A methionine flanked by glutamate and glycine sits at the end of a helix in our target, a Sel1 repeat family protein from Verrucomicrobiota. The starting antibody Fv meets it with VL, while VH covers nearby tyrosines and the target's N-terminus. All structures and outcomes here are computed rather than measured, with shifts in binding read from how a structure predictor scores each interface.

Target: MNERIGELKIKAQNGDVHAQTYLGYIYEMGRGVNKHLRESSQWYLMAAKSGNRYAIEALEEIRRSSTGL

Starting Fv: VH: QVQLQQSGPRLVRPSQTLSLTCAISGDSITNPYVSWNWIRQSPSRGLEWLGYTFYLDRWHNDYAVSVKSRITVNPDTSRNQFTLQLNSVTPEDTALYYCARIYPVLHDWYWGQGTLVTVSS VL: QSALTQPASVSGSPGQSITISCTGTSSIIGNSRLVSWYQQHPDKAPKVLLYYASKRASGVSSRFSGSKSGNTASLTISGLQAEDQADYHCSSFLGSGSYVFGGGTKLTVL

Co-folded model of the target and the binder:
């Protein structure tokens, strides 16, 4: 059980762009959680809609890698 | 402003343990967005990431394969610092050692001042 | 040696462009979006120039550009200046916090 990640998810669901970006990052990289690209992309998409530069670039690269299969 | 202040001996004899400390000011060692890293640099091997610790609900560690059997990185929350312990050193471990705070989402790296450690008889 | 291969040295004259390569395996660099480049002047810690292979860090001149194709990342410095004389390093982030650096490239400005 990961109580800190639960707190981050609550912040992110309430519009915290930094928490959204960080959740995208940890699921993309498997940092403290199992890697999960679909969940990663969902969090990054929320941050990208608010103009977060990290999330925009990460999402573009994830989508490019996925479609280049 | 984040600062990383390194301390520890500059001369270590072969077979002993190299111990370095990195004291953090301007941030908490439990900041979940960053990792606390040791990196070394030598003319023969260039830059080498050695390992890190970070806090996300619990402490996490990982280490470079080349040193994994000999290295420990320990956080100390009460002193807001972290340490490198590298066991059984040889002259190949002679290097400039850096601690670093890495904030990957912001592409932000803060480096300590560096400590040149010589391993010699 | 290093899992990422860089040329040991490159040189160029003021005003020229030079390119530094960084090559590894698909697992180390080809499949990684987190390729970074660093500039290091003598007696200083490295400073980030590029991340995501091609995105410039804040305050970095547009003379520095990067790309990645297959298993090779490239740093290009256009309009060489004397202050560009430094060591240049690449890195790849492998996940779980692991970083791999190239062996470094010494750039001499003639």
């Amino acid at each position: 059980m990961n109580e800190r990640i639960g707190e981050l998810k609550i912040k992110a669901q309430n519009g915290d762009v930094h928490a959204q970006t960080y959740l995208g990052y940890i699921y993309e990289m498997g940092r403290g959680v199992n890697k999960h690209l679909r969940e990663s992309s969902q969090w990054y998409l929320m941050a990208a809609k608010s103009g977060n530069r990290y999330a925009i670039e990460a999402l573009e690269e994830i989508r490019r890698s996925s479609t280049g299969l | 402003q984040v600062q990383l202040q390194q301390s520890g001996p500059r001369l270590v004899r072969p077979s002993q343990t190299l111990s370095l400390t990195c004291a953090i000011s301007g941030d908490s060692i439990t900041n979940p967005y960053v990792s606390w890293n040791w990196i070394r640099q030598s003319p023969s091997r260039g830059l080498e990431w050695l390992g890190y610790t970070f806090y996300l609900d619990r402490w996490h560690n990982d280490y470079a394969v080349s040193v994994k059997s000999r290295i420990t990185v320990n956080p100390d929350t009460s002193r807001n610092q972290f340490t490198l312990q590298l066991n059984s050193v040889t002259p190949e471990d002679t290097a400039l050692y850096y601690c670093a705070r890495i904030y990957p989402v912001l592409h932000d790296w803060y480096w300590g001042q560096g400590t040149l450690v010589t391993v010699s008889s | 040696q290093s899992a990422l291969t860089q040329p040991a040295s490159v040189s160029g004259s003021p005003g020229q462009s030079i390119t530094i390569s960084c090559t590894g395996t698909s697992s180390i660099i080809g499949n990684s979006r987190l390729v970074s480049w660093y500039q290091q002047h003598p007696d200083k810690a490295p400073k980030v120039l590029l991340y995501y292979a091609s995105k410039r860090a804040s305050g970095v001149s547009s003379r520095f550009s990067g790309s990645k194709s297959g298993n090779t990342a490239s740093l290009t410095i256009s309009g060489l200046q004397a202050e560009d004389q430094a060591d240049y390093h690449c890195s790849s982030f492998l996940g779980s916090g692991s970083y791999v650096f190239g062996g470094g490239t010494k750039l001499t400005v003639l």

Numbering is sequential along each chain. Antibody residues carry VH or VL, and unlabelled residues are the target's. Each design modifies the reference, the best so far.

The first design pairs VL K55V with VL F93R. The lysine rests against E57 and the phenylalanine against that methionine, M29. It scores below the reference. The pose shifts, with valine touching R53 and E57 and arginine hydrogen bonding to Y25. Losing aromatic cover on M29 may outweigh the new bond.

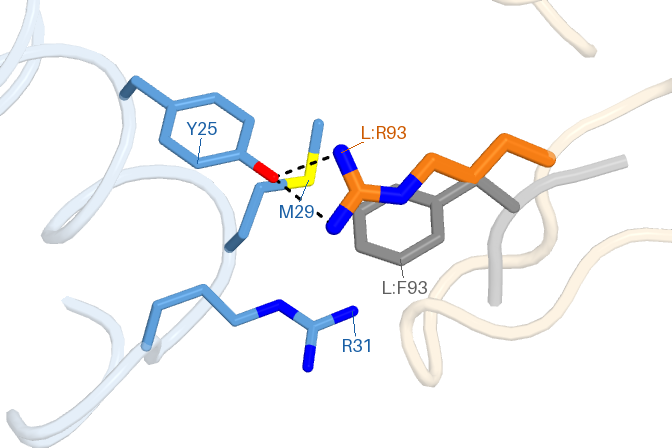
VL F93R beside Y25, M29 and R31, with the old side chain gray, the new one orange and target residues blue. Throughout, dashed lines are the polar contacts of just the one model drawn; only those that persist from model to model count as bonds in the text.

VH Y33F and VH V34L alter CDR-H1, where the tyrosine lies against H18 and Y22 and the valine's backbone bonds to R31. Predicted binding drops sharply, and the antibody cannot be reliably placed. The missing hydroxyl or the bulkier leucine could be responsible.

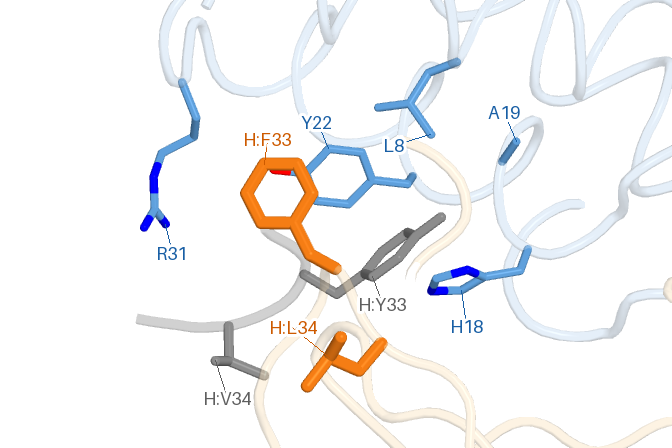
VH Y33F and VH V34L near H18, Y22 and R31.

Next, VH Y33D replaces the same ring, while VH D57F removes an aspartate that touches E3 and bonds to the backbone of R4 and I5. The design is far inferior by the score. No dependable pose emerges, plausibly because both ring packing and polar backbone contacts are sacrificed.

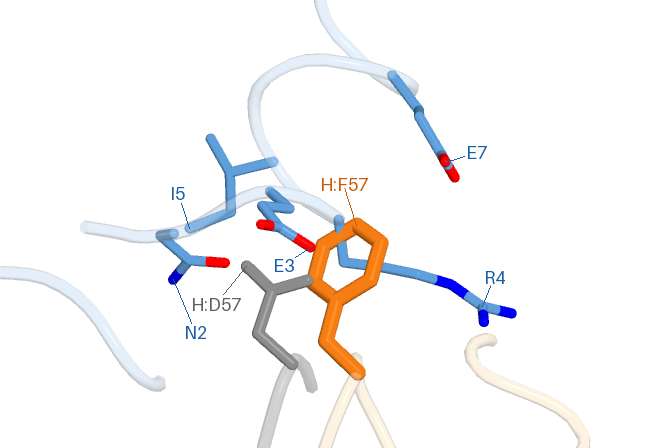
VH D57F overlaid on the reference pose, near E3, R4 and I5.

VH Y33N puts an amide at the H18 and Y22 contact, and VL S96N changes a serine grazing M29 and G30. This scores far below the reference, with uncertain docking. Asparagine probably cannot supply the tyrosine's broad surface.

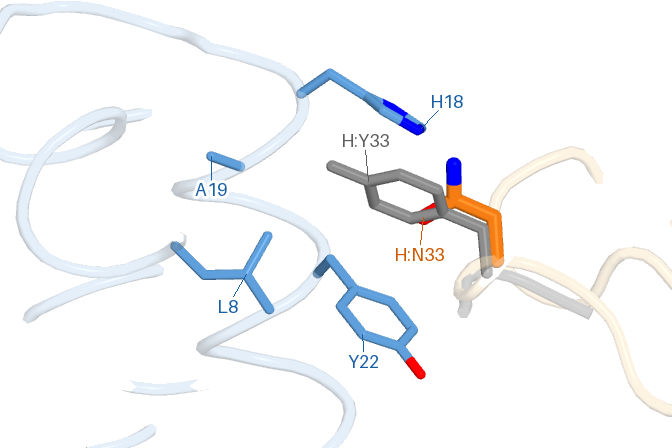
VH Y33N overlaid on the reference pose, among L8, H18, A19 and Y22.

VH H107L replaces a CDR-H3 histidine leaning on Y54, alongside VL S96I at the edge of M29 and G30. The pair is predicted to diminish binding greatly. Without a trustworthy pose, contacts cannot explain why.

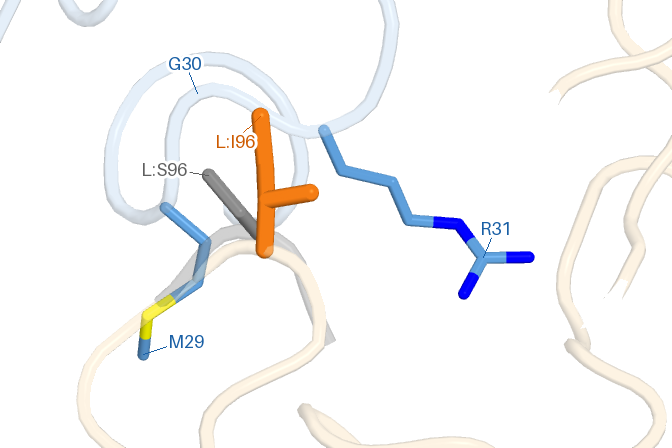
VL S96I overlaid on the reference pose, beside M29, G30 and R31.

VH D57S shortens the aspartate at E3, R4 and I5, and VL L34R replaces a leucine against M29. The design scores above the reference, and both changes carry forward. In a shifted pose, serine bonds to the backbone of E3 and I5. Arginine keeps the M29 contact while adding a salt bridge to E28 and a hydrogen bond to Y54. Both may suit the local charge, since an acid leaves E3's side and a base arrives at E28.

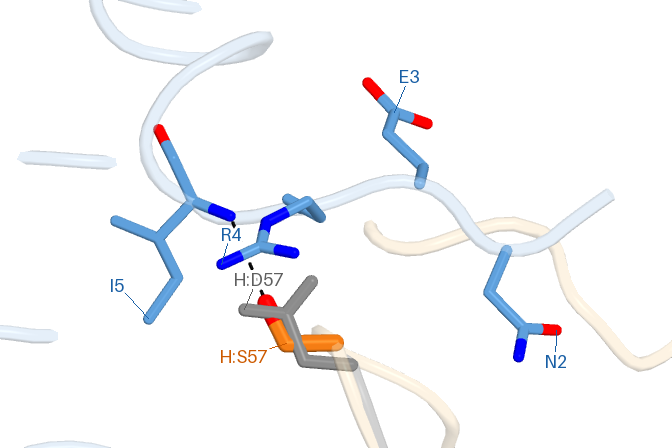
VH D57S alongside N2, E3, R4 and I5.

VH V105G removes a side chain nestled among T21, Y22, Y25 and Y54, while VL Y51Q changes a framework tyrosine bonded to E57. The result is much inferior by the score and has no convincing pose. Glycine may leave a cavity and loosen CDR-H3, though the lost tyrosine could matter too.

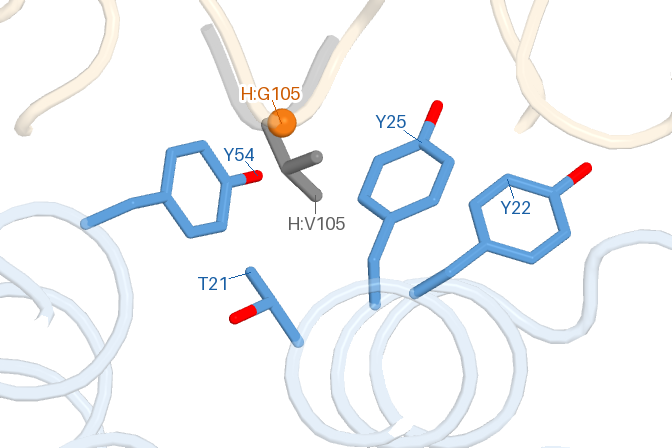
VH V105G amid T21, Y22, Y25 and Y54.

VL R34A trims the arginine contacting E28, M29 and Y54, and VL Y52W enlarges a ring against E57. Predicted binding falls steeply, leaving the placement unresolved. Alanine cannot form the salt bridge, and tryptophan may crowd the helix.

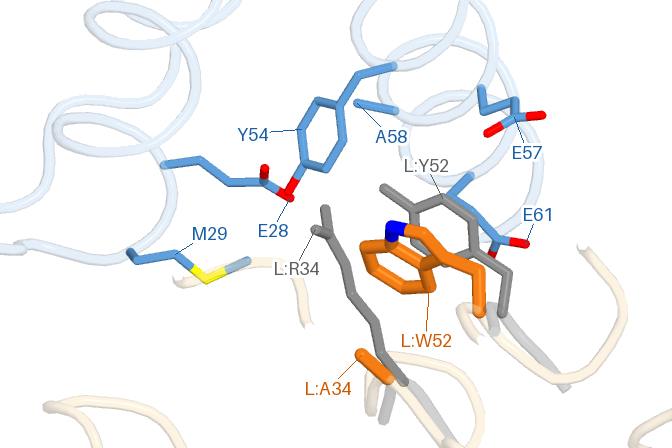
VL Y52W and VL R34A overlaid on the reference pose, near E28, M29, Y54 and E57.

VH R58S and VL A53V change residues with no consistent target contact. This design scores below the reference. Neither replacement gains a steady contact, and the rearrangements around N2 and R4 offer no clear explanation.

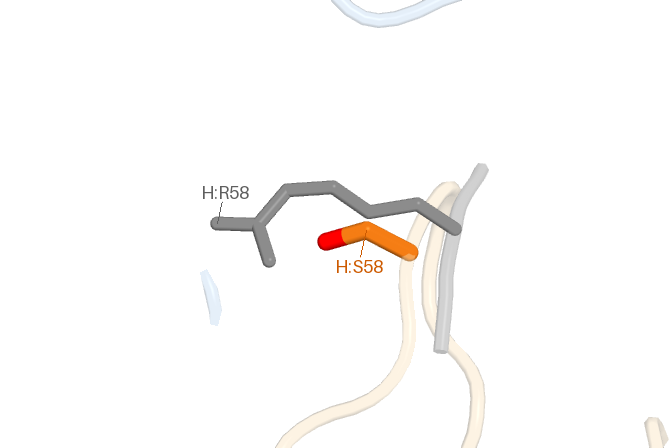
VH R58S, with no target residue close enough to draw.

VL Y52I replaces the ring on E57, and VL S96K replaces a serine now bonded to G30's backbone. Together they are predicted to diminish binding. Isoleucine still touches E57, but lysine only brushes M29, and VH V105 leaves Y22. Those losses may outweigh a new salt bridge from VL R34 to E61.

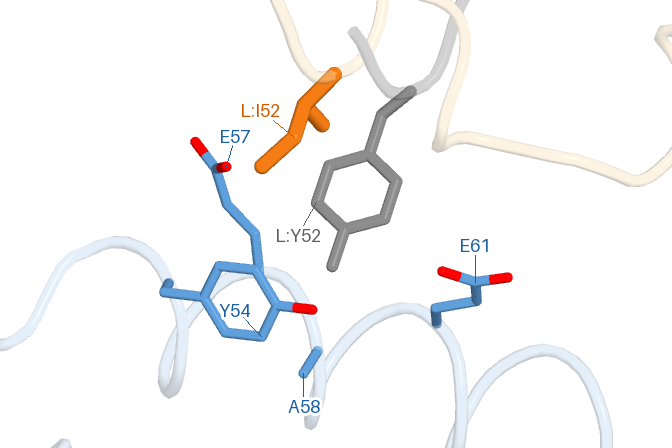
VL Y52I facing Y54, E57, A58 and E61.

VH Y33V and VL Y52W exchange two tyrosines, the first against L8, H18 and Y22, the second against E57. The design lands far below the reference, without a reliable pose. Every design replacing VH Y33 has fared this way, but so has the other one containing VL Y52W, so the cause stays ambiguous.

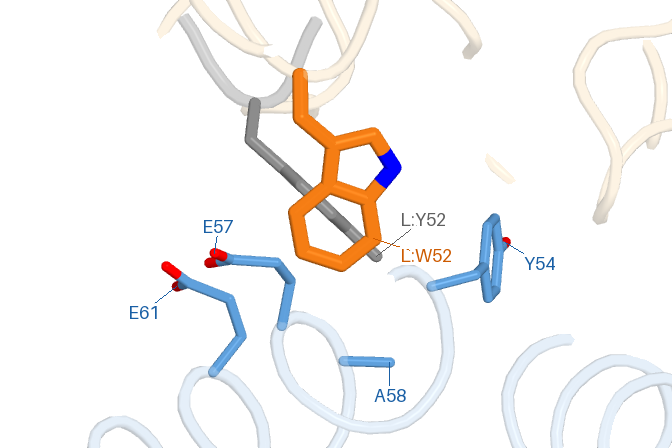
VL Y52W near Y54, E57, A58 and E61.

In CDR-L3, VL F93E replaces a ring against Y25 and M29, and VL G95S adds a side chain where glycine skims M29. The pair is predicted to boost binding greatly and becomes the reference. Glutamate retains both packing contacts and hydrogen bonds to Y25, while serine bonds to K35. Farther away, VH T30 gains a bond to M1's backbone. Adding polar bonds while keeping M29 covered probably helps, though neither change is tested alone.

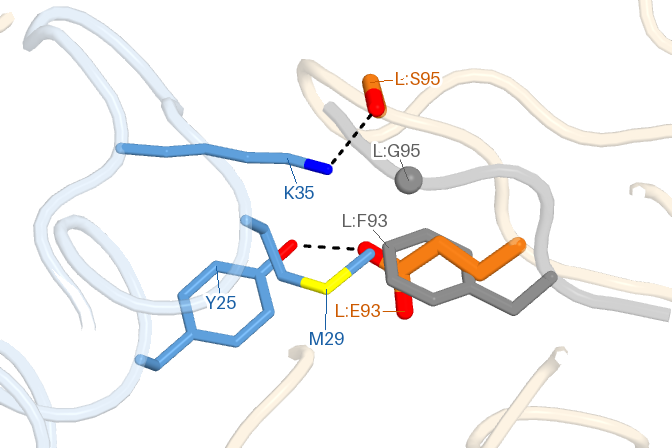
VL F93E and VL G95S with Y25, M29 and K35.

VL R34S shortens the arginine that pairs with E28 and lies along Y25 and M29. With it, VL Y52R replaces a ring spanning E57, A58 and E61. By the score, this is inferior. The new arginine bonds to Y54 and pairs with E61, but serine hardly reaches M29. A salt bridge at E61 apparently does not make up for the contacts lost around E28.

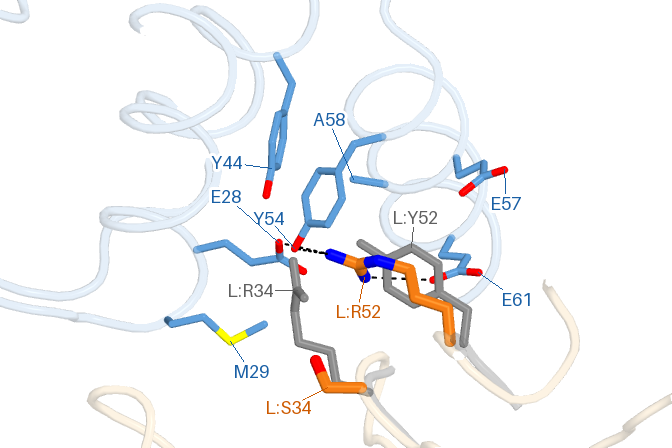
VL Y52R and VL R34S near E28, M29, Y54 and E61.

VH S57D restores aspartate where serine bonds to the E3 and I5 backbone, and VH H60N changes a histidine against G32. The score is essentially level, so the reference stays. Aspartate keeps both bonds, while asparagine only grazes G32. Backbone bonding may therefore matter more than charge at VH position 57.

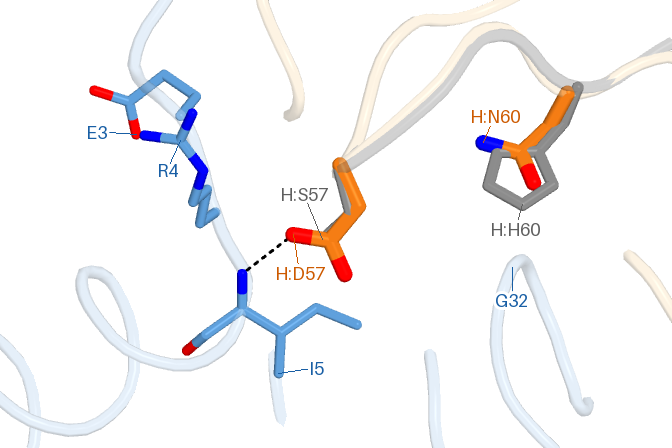
VH S57D and VH H60N beside E3, R4, I5 and G32.

VL Y52H changes the ring along E57, A58 and E61, and VL S96Y enlarges a residue bonded backbone to backbone with M29. Predicted binding is about unchanged, and neither is kept. Histidine touches Y54 and bonds to E57, while tyrosine preserves the backbone bond and rests on G30. These gains may balance losses elsewhere, including the M1 bond.

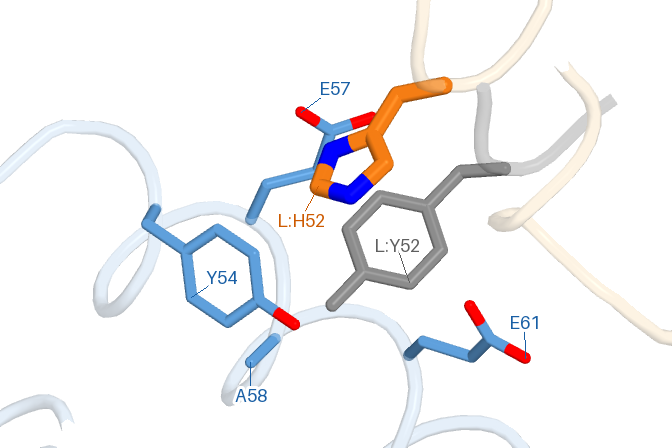
VL Y52H with Y54, E57, A58 and E61.

VH H60S and VH L106Y change the residues touching G32 and Y54, respectively. The design roughly ties with the reference, which stands. Serine loses G32, while tyrosine keeps Y54 and bonds to H18. That addition may be offset by contacts lost at M1, N2 and E3.

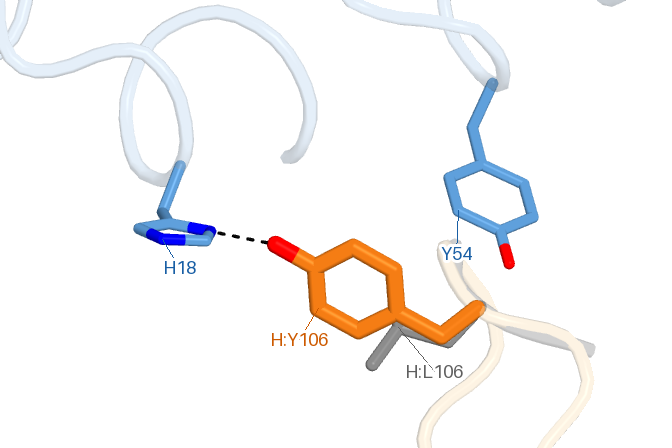
VH L106Y beside H18 and Y54.

VH F54R replaces a ring against R31, and VL R56Q changes a residue whose backbone bonds to R53. This scores far below the reference. Both replacements make only glancing contact, and CDR-H1 loses contacts with the N-terminus. Repulsion between the new arginine and R31 is a plausible contributor.

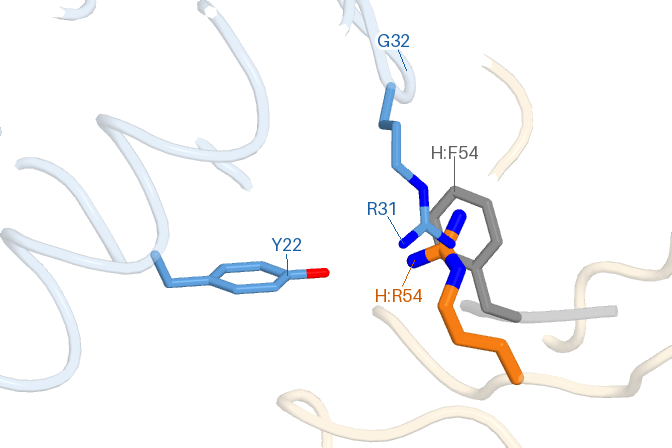
VH F54R near Y22, R31 and G32.

VH S57F replaces the serine bonded to E3 and I5, while VL Y52A strips the ring from E57, A58 and E61. The changes are predicted to diminish binding. Phenylalanine touches M1, R4 and I5 without the backbone bonds, and alanine scarcely reaches E57. The new packing seems a poor trade.

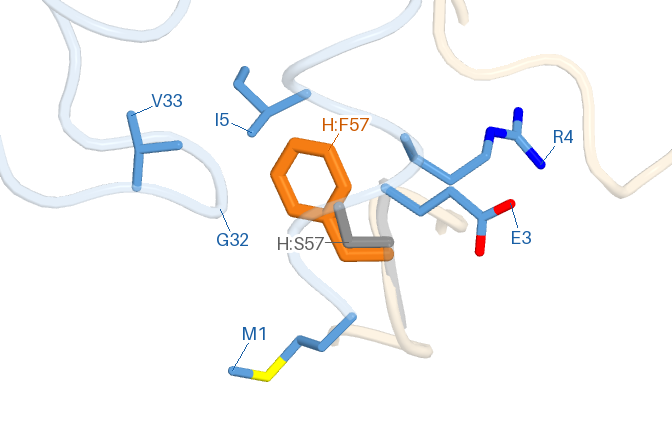
VH S57F near M1, E3, R4 and I5.

The best design overall carries VH D57S, VL L34R, VL F93E and VL G95S. It scores far above the start and has a confidently predicted interface.

Final Fv: VH: QVQLQQSGPRLVRPSQTLSLTCAISGDSITNPYVSWNWIRQSPSRGLEWLGYTFYLSRWHNDYAVSVKSRITVNPDTSRNQFTLQLNSVTPEDTALYYCARIYPVLHDWYWGQGTLVTVSS VL: QSALTQPASVSGSPGQSITISCTGTSSIIGNSRRVSWYQQHPDKAPKVLLYYASKRASGVSSRFSGSKSGNTASLTISGLQAEDQADYHCSSELSSGSYVFGGGTKLTVL

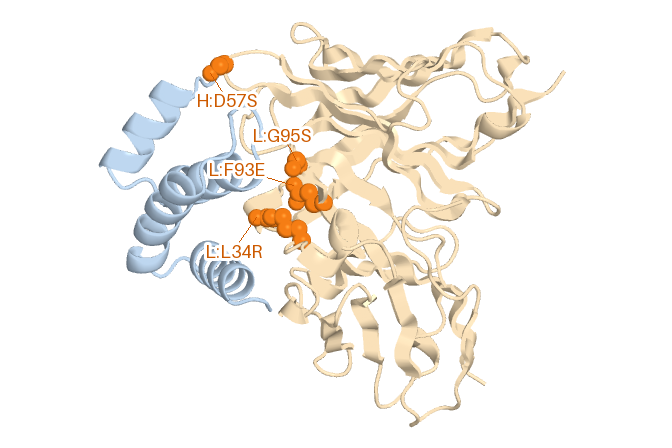
The final complex, with the target pale blue, the antibody pale orange and side chains that differ from the start as orange spheres.

Because changes came in pairs, preferences at single positions are inferences. In VH, the predictions favor keeping VH Y33 against H18 and Y22, a compact hydrophobe like VH V105 among T21, Y22 and Y25, and the aromatic VH F54 on R31. VH position 57 suits a small polar residue that bonds to the target's N-terminal backbone.

In VL, they favor polar side chains long enough to cover M29 as well: VL R34 pairing with E28, and VL E93 bonding to Y25. The small VL S95 reaches K35, while VL Y51 and a tyrosine or histidine at VL position 52 face E57. The predictions argue against shrinking VH Y33, VH V105 or VL R34, putting a positive charge against R31, or placing phenylalanine at VH position 57 or tryptophan at VL position 52.